The target was a MarR family winged helix-turn-helix transcriptional regulator from Thermanaerothrix.

Target sequence: MDEREELILRLREWMDVFMVHSMHELFRYVRGTGLSMPQFNVLMALYYKENCAVSDLSERMEITLAAASQLVDRLVQSGLLERVEDPQDRRSKRLSLTPKGRAMVETGINLRFRWMDNVVKHLEIEEIQQISQAIERLSQVARAIELPEAHFRR

Starting binder sequence: MDFFSGLTPEEREAAIAKGRASPPFVMYVLNLQDLRKEGLLDERQERFLKAAEPVYERYVDLYNR

Predicted structure:
């Protein structure tokens, strides 16, 4: 009811709109590549944290080691991943994206945001300026509040 | 939590109980559906997917309109 509560509600509604459109664009892209969503998720996981073992991947994705190994095998066969020997332990293989696999992830990431270009075309320049200023201020405040830790600790 | 599994198990169960879906929930269900096609689900995931699919179906129906 108060202005602070109303702003929080509008931000949540915008985030839902953002997620719906972005996820729709990503789903269409992935399906058009012939990959399954778990396969694309493997590529994404490696994109953000390279050179992990299959066991690390299975834990992060909450799937069995057998499932992770099977997904990895298919991606290696497709030329999107490779297994690389760990210099510290030759019995342990690390997973790395090939240039083709990296390009495929980067395309998906970029396509997620393309729908916003069309949204902006429907706004007047004065509206764009007002929205830009508000977003900049929100971002500035948010970055100042809680940035010292990169992840949750138990 | 990464982007495609951005909900804890507790949050996933709460979403089913409330009859609500979100983009992270939908992504998780899609991932499980593809794993099921491959025969790669475990028993817990299979039970979850059975409970979650009606909520997912409603969301996808709205999403595709």
């Amino acid at each position: 009811m108060d202005e602070r509560e109303e702003l929080i509600l509008r931000l949540r509604e915008w985030m839902d709109v953002f997620m719906v459109h972005s996820m729709h664009e990503l789903f269409r892209y992935v399906r058009g590549t012939g990959l399954s969503m778990p396969q694309f998720n493997v590529l994404m996981a490696l994109y953000y944290k390279e050179n992990c073992a299959v066991s690390d991947l299975s834990e992060r994705m909450e799937i069995t080691l057998a499932a992770a190994s099977q997904l990895v095998d298919r991606l290696v066969q497709s030329g999107l991943l490779e297994r690389v020997e760990d210099p510290q332990d030759r019995r342990s293989k690390r997973l790395s994206l090939t240039p083709k696999g990296r390009a495929m992830v980067e395309t998906g990431i970029n396509l997620r945001f393309r729908w916003m270009d069309n949204v902006v075309k429907h706004l007047e320049i004065e509206e764009i300026q007002q929205i830009s200023q508000a977003i900049e201020r929100l971002s500035q405040v948010a970055r100042a509040i809680e940035l010292p830790e990169a992840h949750f600790r138990r | 939590m990464d982007f495609f599994s951005g909900l804890t198990p507790e949050e996933r169960e709460a979403a089913i109980a409330k009859g609500r879906a979100s983009p992270p929930f939908v992504m998780y269900v899609l991932n499980l559906q593809d794993l099921r096609k491959e025969g790669l689900l475990d028993e817990r995931q299979e039970r979850f997917l059975k409970a979650a699919e009606p909520v997912y179906e409603r969301y996808v129906d709205l999403y595709n309109r």

Every structure and outcome here was computed, and none was measured.

## Candidate 1

V26L + D34L was predicted to bind worse than the starting design, which remained the incumbent. In the binder's second helix, Val26 had no steady target contact, while Asp34 lay against target Ser36 and Pro38 and hydrogen-bonded to the backbone of Met37. A leucine side chain cannot make that bond, but the model could not place this candidate reliably, leaving the cause uncertain.

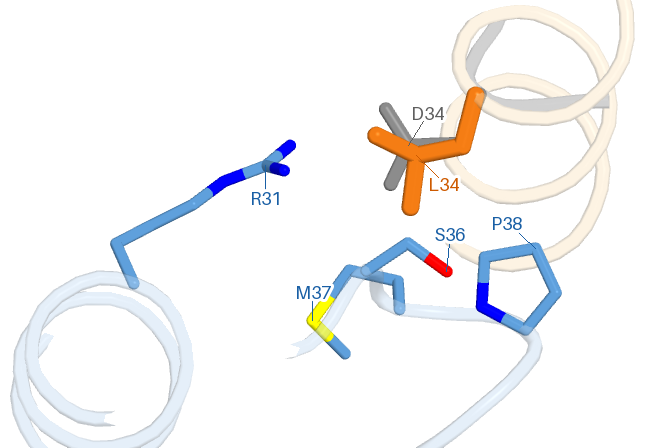
D34L overlaid on the earlier pose near target Ser36, Met37 and Pro38, with the old side chain gray, the new one orange and target residues blue. These views use one predicted model apiece and draw its polar contacts as dashes; the discussion ignores those that don't recur across predictions.

## Candidate 2

D34Q + L40V + Y59L came out behind in the prediction. Binder Leu40, in the loop after the second helix, had rested on target Ala67 and Gln70, and Tyr59 in the third helix had grazed target Val20. Both replacements were smaller, while glutamine lengthened position 34 and removed its charge. No dependable pose emerged to show which change mattered.

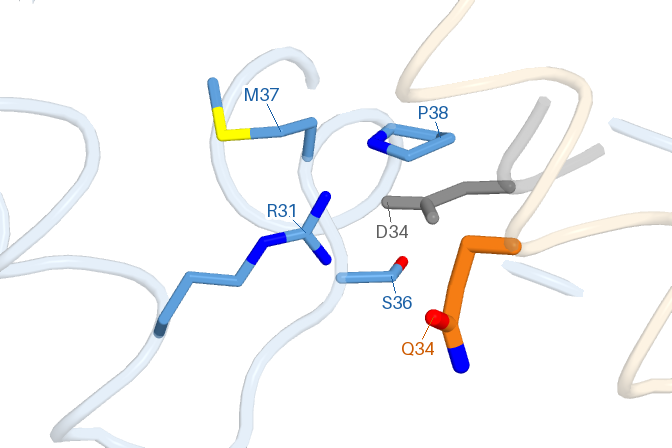
D34Q superimposed on the earlier pose beside target Ser36, Met37 and Pro38.

## Candidate 3

With D34I + E38D, predicted affinity was lower, and the binder's placement was uncertain. Isoleucine removed the hydrogen-bonding group at binder position 34. One turn along, Glu38 had formed a salt bridge with target Arg74; aspartate kept the charge but had less reach. Both branched isoleucine and aspartate are also modest helix formers, which may have contributed.

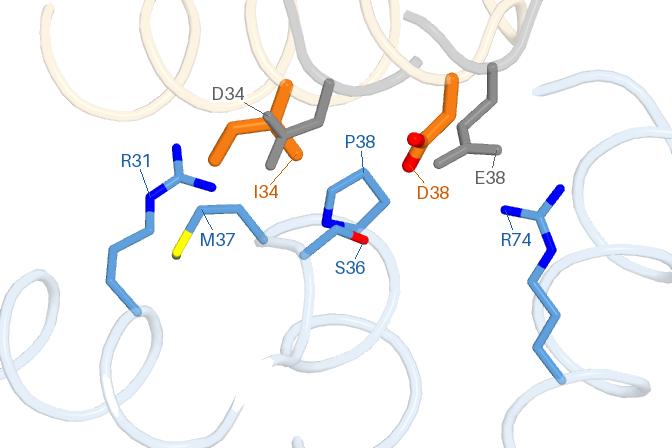
D34I + E38D overlaid on the earlier pose, with target Ser36, Met37, Pro38 and Arg74.

## Candidate 4

F3L + F4K + L35I was predicted to bind more weakly. In the binder's N-terminal loop, Phe3 had covered target Met19 and Met23, and Phe4 had nestled among Leu26, Met37, Phe40, Asn41 and Met44. Binder Leu35 had touched target Pro38. A charged lysine seemed poorly suited to Phe4's largely hydrophobic site, though the model gave no trustworthy arrangement to confirm this.

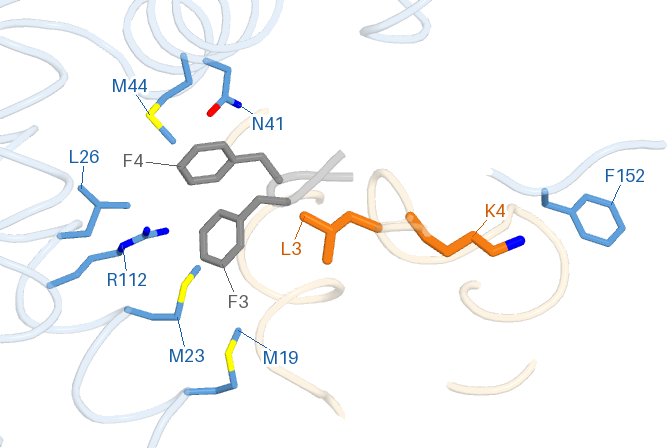
F4K + F3L superimposed on the earlier pose near target Met19, Met23, Leu26 and Met44.

## Candidate 5

N31S + D34H + Q45P + Y63Q was less likely to bind, by the model, and found no clear position on the target. Binder Asn31 had hydrogen-bonded to target Asn41, Gln45 had bonded to the backbone of target Glu62, and Tyr63 had leaned on target Val20. All were replaced along with Asp34, and proline may also have distorted the binder's third helix.

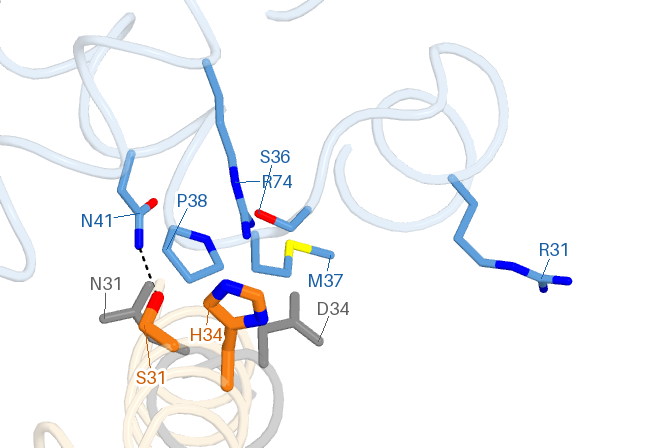
N31S + D34H with target Ser36, Met37, Pro38 and Asn41.

## Candidate 6

N31V + D34S came out about level in the prediction and was not kept. Both new residues touched target Pro38, but the hydrogen bonds to target Asn41 and Met37 disappeared. The binder shifted: its Phe4 left target Leu26, its Pro23 reached target Met23, and its Tyr28 met target Glu62 and bonded to that backbone. These gains may have offset the losses, suggesting that the original hydrogen bonds were not indispensable.

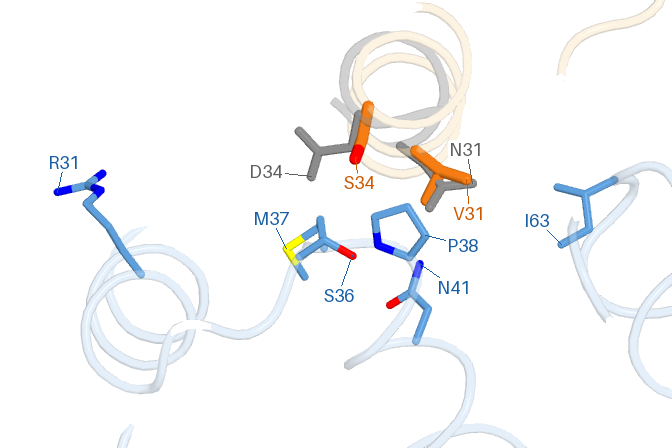
N31V + D34S near target Ser36, Met37, Pro38 and Asn41.

## Candidate 7

For F4H + L40S, predicted affinity was lower. Histidine kept a ring at binder position 4 but brought polarity to the site around target Met37, Phe40 and Met44. Serine removed most of the side chain that had covered target Ala67 and Gln70. Reduced hydrophobic burial was a plausible cause, although the modelled complex was too uncertain to inspect.

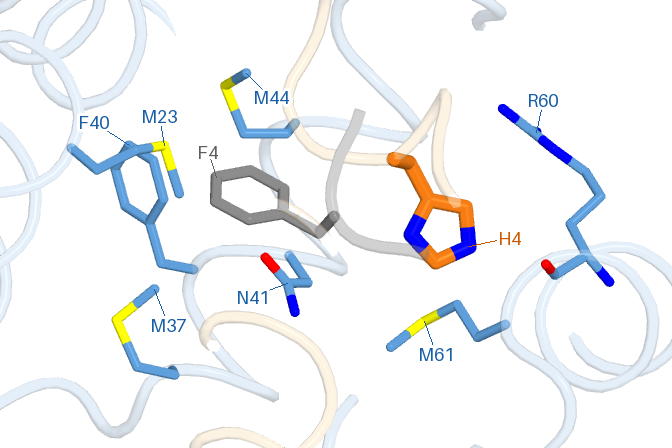
F4H overlaid on the earlier pose among target Met37, Phe40, Asn41 and Met44.

## Candidate 8

M27F + D34E + Q45E was predicted to bind worse. Binder Met27, in the second helix, had fitted against target Met23, Phe27 and Met37, and phenylalanine put a rigid ring in its place. Glu34 lengthened an acidic side chain, while Glu45 introduced a negative charge near target Glu62. Without a reliable pose, the effect of the ring could not be separated from those of the glutamates.

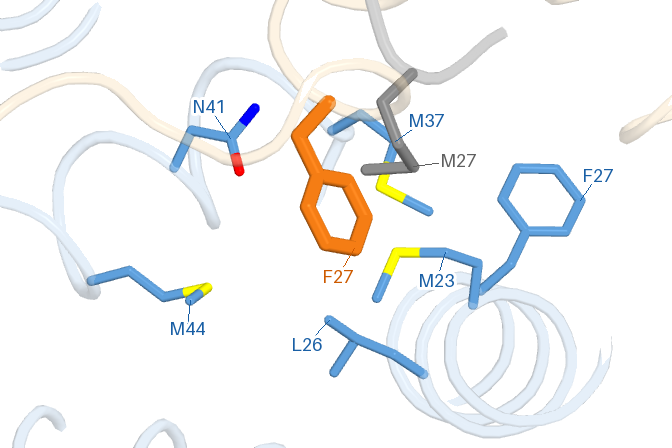
M27F among target Met23, Leu26, Phe27, Met37 and Asn41.

## Candidate 9

F3I + F4H + L35E came out behind in the prediction, with no convincing docking arrangement. The binder lost both N-terminal phenylalanines, and glutamate replaced the leucine that had rested on target Pro38. Each mutation made a nonpolar contact residue smaller or more polar, so weaker packing was a reasonable inference.

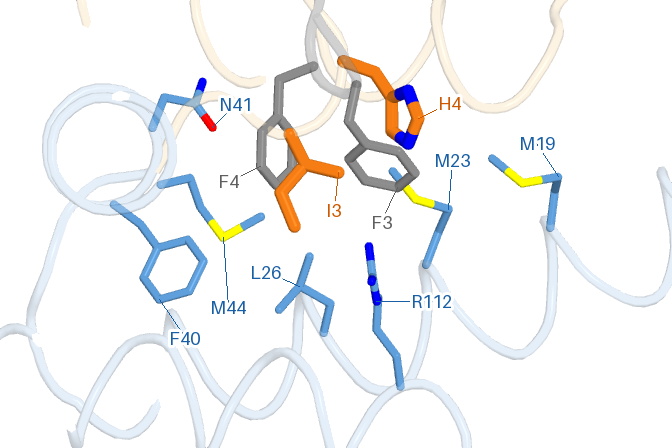
F4H + F3I superimposed on the earlier pose near target Met19, Met23, Phe40 and Met44.

## Candidate 10

L30K + N31Q + D34L + L35Q was predicted to bind about as well as the incumbent, which stayed in place. Binder Leu30 had contacted target Phe27, and the other mutated residues had gathered around target Pro38. The binder now adopted a different pose, in which none of these positions held a steady contact. The tie therefore said little about whether the new residues suited the original site.

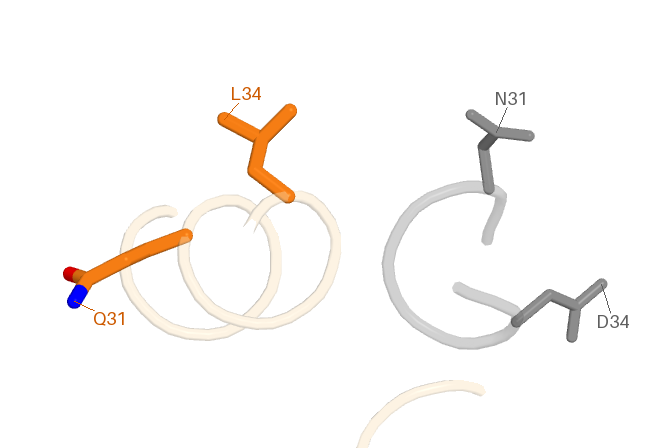
D34L + N31Q with the old binder laid onto the new pose and no target residue close enough to draw.

## Candidate 11

M27Y + L30V was predicted to bind more tightly and became the incumbent. Binder Tyr27 retained methionine's contacts with target Met23, Phe27 and Met37 and added a hydrogen bond to Asn41. The smaller Val30 still touched target Phe27. Elsewhere, binder Pro23 gained target Met23, while Phe4 lost target Leu26. Tyrosine's nonpolar ring and polar tip seemed well matched to this mixed site, although neither mutation was tried alone.

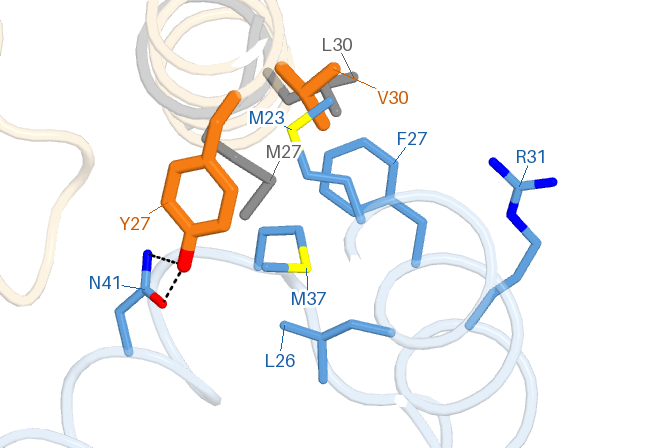
M27Y + L30V with target Met23, Phe27, Met37 and Asn41.

## Candidate 12

V30M + D34E + Y63L was predicted to bind far worse than the new incumbent. The side chains facing target Phe27 and the Ser36 to Pro38 stretch both grew longer, and the binder's ring over target Val20 was removed. Crowding along the second helix was one possibility, but the model did not settle on a pose.

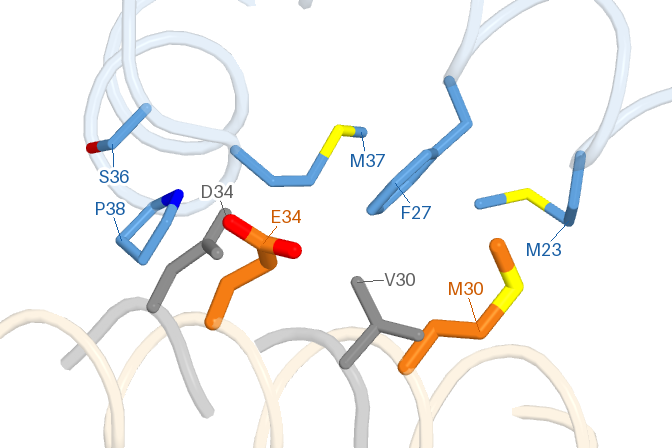
D34E + V30M beside target Phe27, Ser36, Met37 and Pro38.

## Candidate 13

With Y27Q + D34Y, predicted affinity was much lower, and the binder could not be placed with confidence. Glutamine could still form hydrogen bonds but lacked the broad surface that binder Tyr27 had presented to target Met23, Phe27 and Met37. Tyrosine at position 34 put a bulky ring where a short aspartate had approached the target backbone. Either could have disrupted the fit.

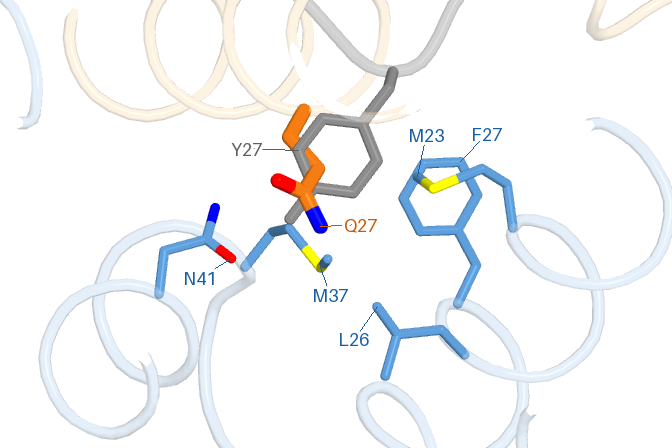
Y27Q among target Met23, Phe27, Met37 and Asn41.

## Candidate 14

F3I + F4L + Y63F was less likely to bind, by the model. In the incumbent, binder Phe3 had only brushed target Met44, and Phe4 had rested on Asn41; neither replacement held a steady contact. Phe63 merely skimmed target Val20 and His24, and binder Pro23 and Val26 both lost target Met23. Even these conservative hydrophobic substitutions appeared to loosen the wider interface.

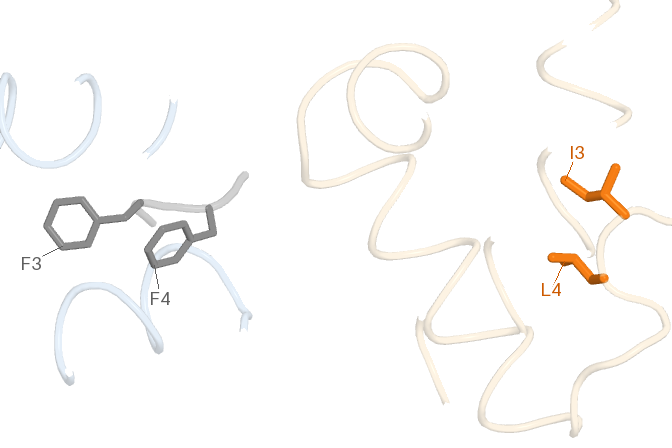
F4L + F3I with the old binder laid onto the new pose and no target residue within drawing range.

## Candidate 15

G6S + F25L + E38Q came out ahead in the prediction and was carried forward. Binder positions 6 and 25 had no steady target contact before or after. Gln38 kept glutamate's hydrogen bond to target Ser36 but gave up the salt bridge to Arg74. Meanwhile, binder Phe3 gained target Phe18 and Met19, and Phe4 gained Met19. The mutated residues' own contacts did not explain the improvement, which may have come indirectly from better seating of the N-terminal loop.

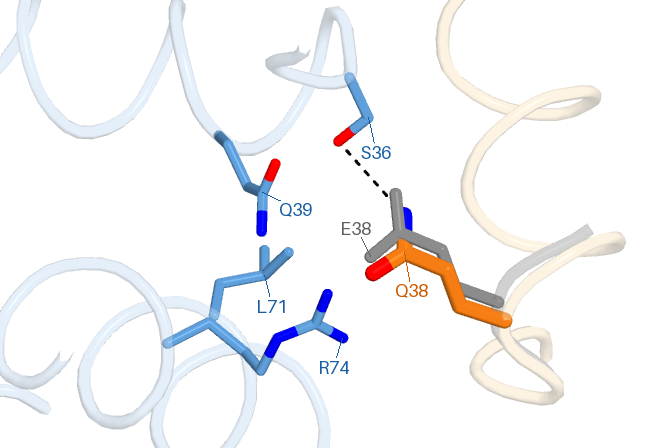
E38Q near target Ser36, Gln39, Leu71 and Arg74.

## Candidate 16

I16V + K37E + Q45H + N64G was predicted to bind better and took over as the incumbent. Binder His45 made the same hydrogen bond to the backbone of target Glu62 as glutamine had, and the other mutated positions stayed without steady contacts. Target His24 exchanged binder Tyr63 for Tyr59 as a packing partner. This suggested a small adjustment of the third helix, but did not clearly account for the gain.

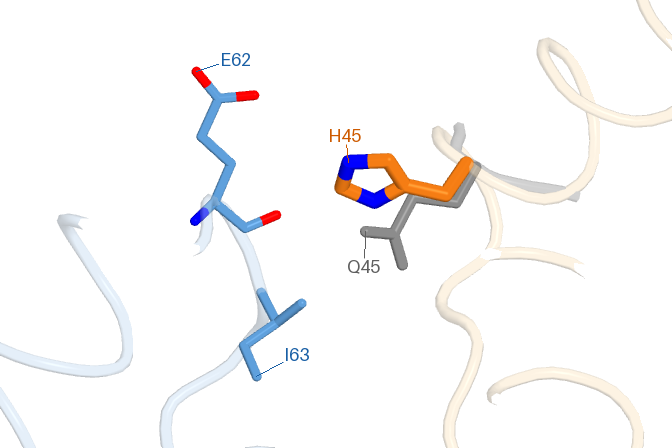
Q45H beside target Glu62 and Ile63.

## Candidate 17

D2E + D42L + Y63H was predicted to bind more weakly. Binder Asp2 had only grazed target Met44 and Arg112, whereas Glu2 formed a salt bridge with Arg112 and both packed against and hydrogen-bonded to Tyr48. Leu42 added target Ile63 to the existing Thr64 contact, His63 stayed on target Val20, and binder His45 drew closer to target Glu62. However, binder Asn31 lost target Pro38, and Leu35 lost target Leu71. The gains at the edges may not have repaid this loosening along the second helix.

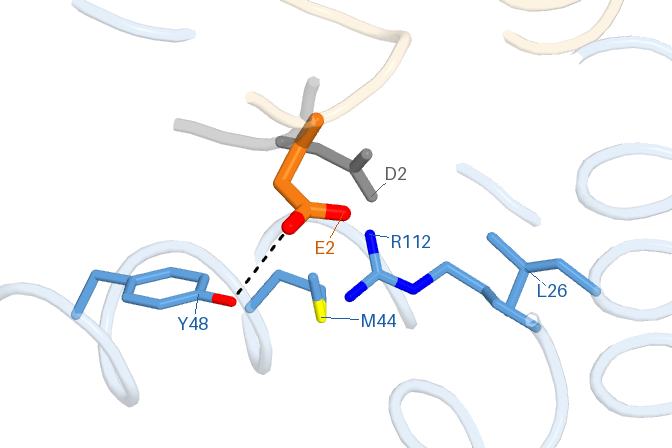
D2E with target Leu26, Met44, Tyr48 and Arg112.

## Candidate 18

P23F + Y27M + N31T + D34E came out far behind in the prediction and had no credible pose. Binder Pro23 had sat against target Met19, Val20 and Met23, where phenylalanine may have been too large. Tyr27 and Asn31, which both hydrogen-bonded to target Asn41, were replaced, and Asp34 was lengthened. With so much of the second helix's binding face altered, no single mutation could be blamed.

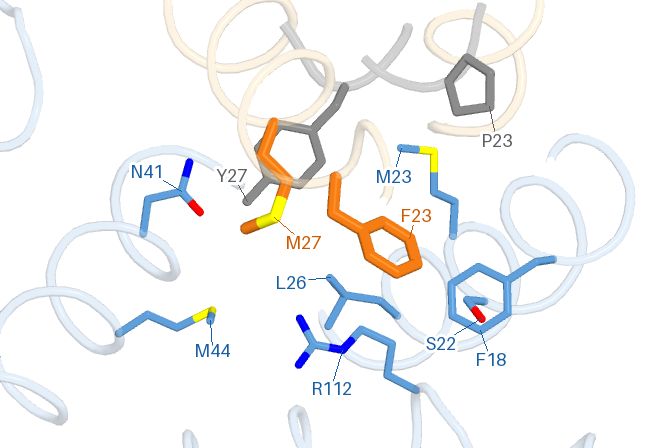
Y27M + P23F near target Phe18, Ser22, Met23, Leu26 and Asn41.

## Candidate 19

F4L + R12Q + L35E + Y59K was much less likely to bind, by the model. Binder Phe4 had covered target Met19, Ser22, Met23 and Leu26, and Arg12 in the first helix had formed a salt bridge with target Glu62. Leu35 had rested on target Pro38 and Leu71, while Tyr59 had contacted target Met23 and hydrogen-bonded to His24. Losing rings and a charge pair while adding charges at packing positions probably all worked against binding, though no reliable pose showed how.

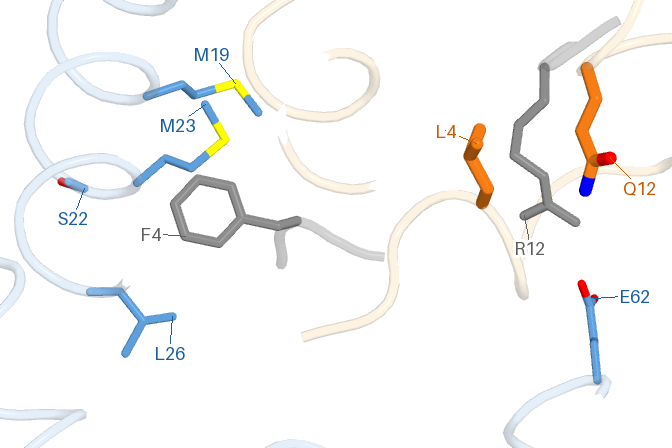
F4L + R12Q overlaid on the earlier pose with target Met19, Ser22, Met23, Leu26 and Glu62.

## The final design

Candidate 16 was the best overall and was predicted to bind far better than the starting design, with a confidently modelled interface. It carried M27Y + L30V, G6S + F25L + E38Q, and I16V + K37E + Q45H + N64G.

Final binder sequence: MDFFSSLTPEEREAAVAKGRASPPLVYYVVNLQDLREQGLLDERHERFLKAAEPVYERYVDLYGR

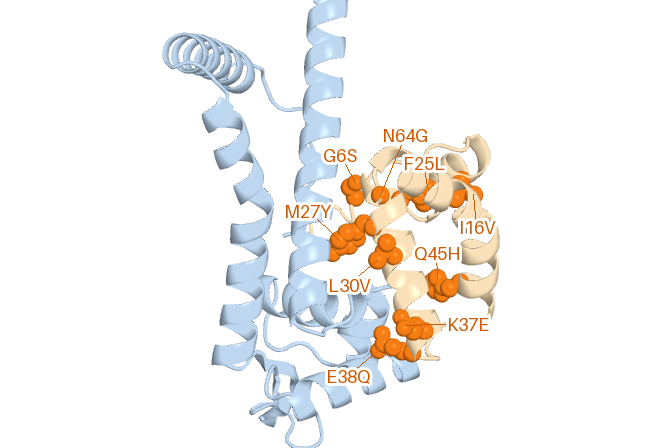
The whole final complex, with the target pale blue, the binder pale orange and the side chains that differ from the start as orange spheres.

## What the target wanted

The predictions favored broad nonpolar coverage of the target helix running through Phe18, Met19, Val20, Met23, Leu26 and Phe27. Binder Phe3 and Phe4 supplied rings, Pro23, Pro24, Val26 and Val30 supplied compact side chains, and Tyr59 and Tyr63 covered target His24 and Val20. At the center, binder position 27 did best as tyrosine, which combined packing on target Met23, Phe27 and Met37 with a hydrogen bond to Asn41.

Around target Ser36 to Asn41, the favored design used short hydrogen-bonding residues, Asn31 and Asp34, with neutral Gln38 reaching target Ser36. Binder Leu35 and Leu40 covered target Pro38, Ala67 and Leu71. Target Glu62 took a positive charge from binder Arg12 and a backbone hydrogen bond from His45, whereas the salt bridge to target Arg74 was dispensable.

The predictions disfavored candidates that replaced the N-terminal phenylalanines, removed Tyr27 or Tyr63, or put glutamate at binder position 35. Replacing Asp34 never accompanied a gain, and tied only when the pose moved. New contacts at the edges did not help when central ones were lost. Because every candidate combined mutations, these preferences were patterns across designs rather than isolated effects of single residues.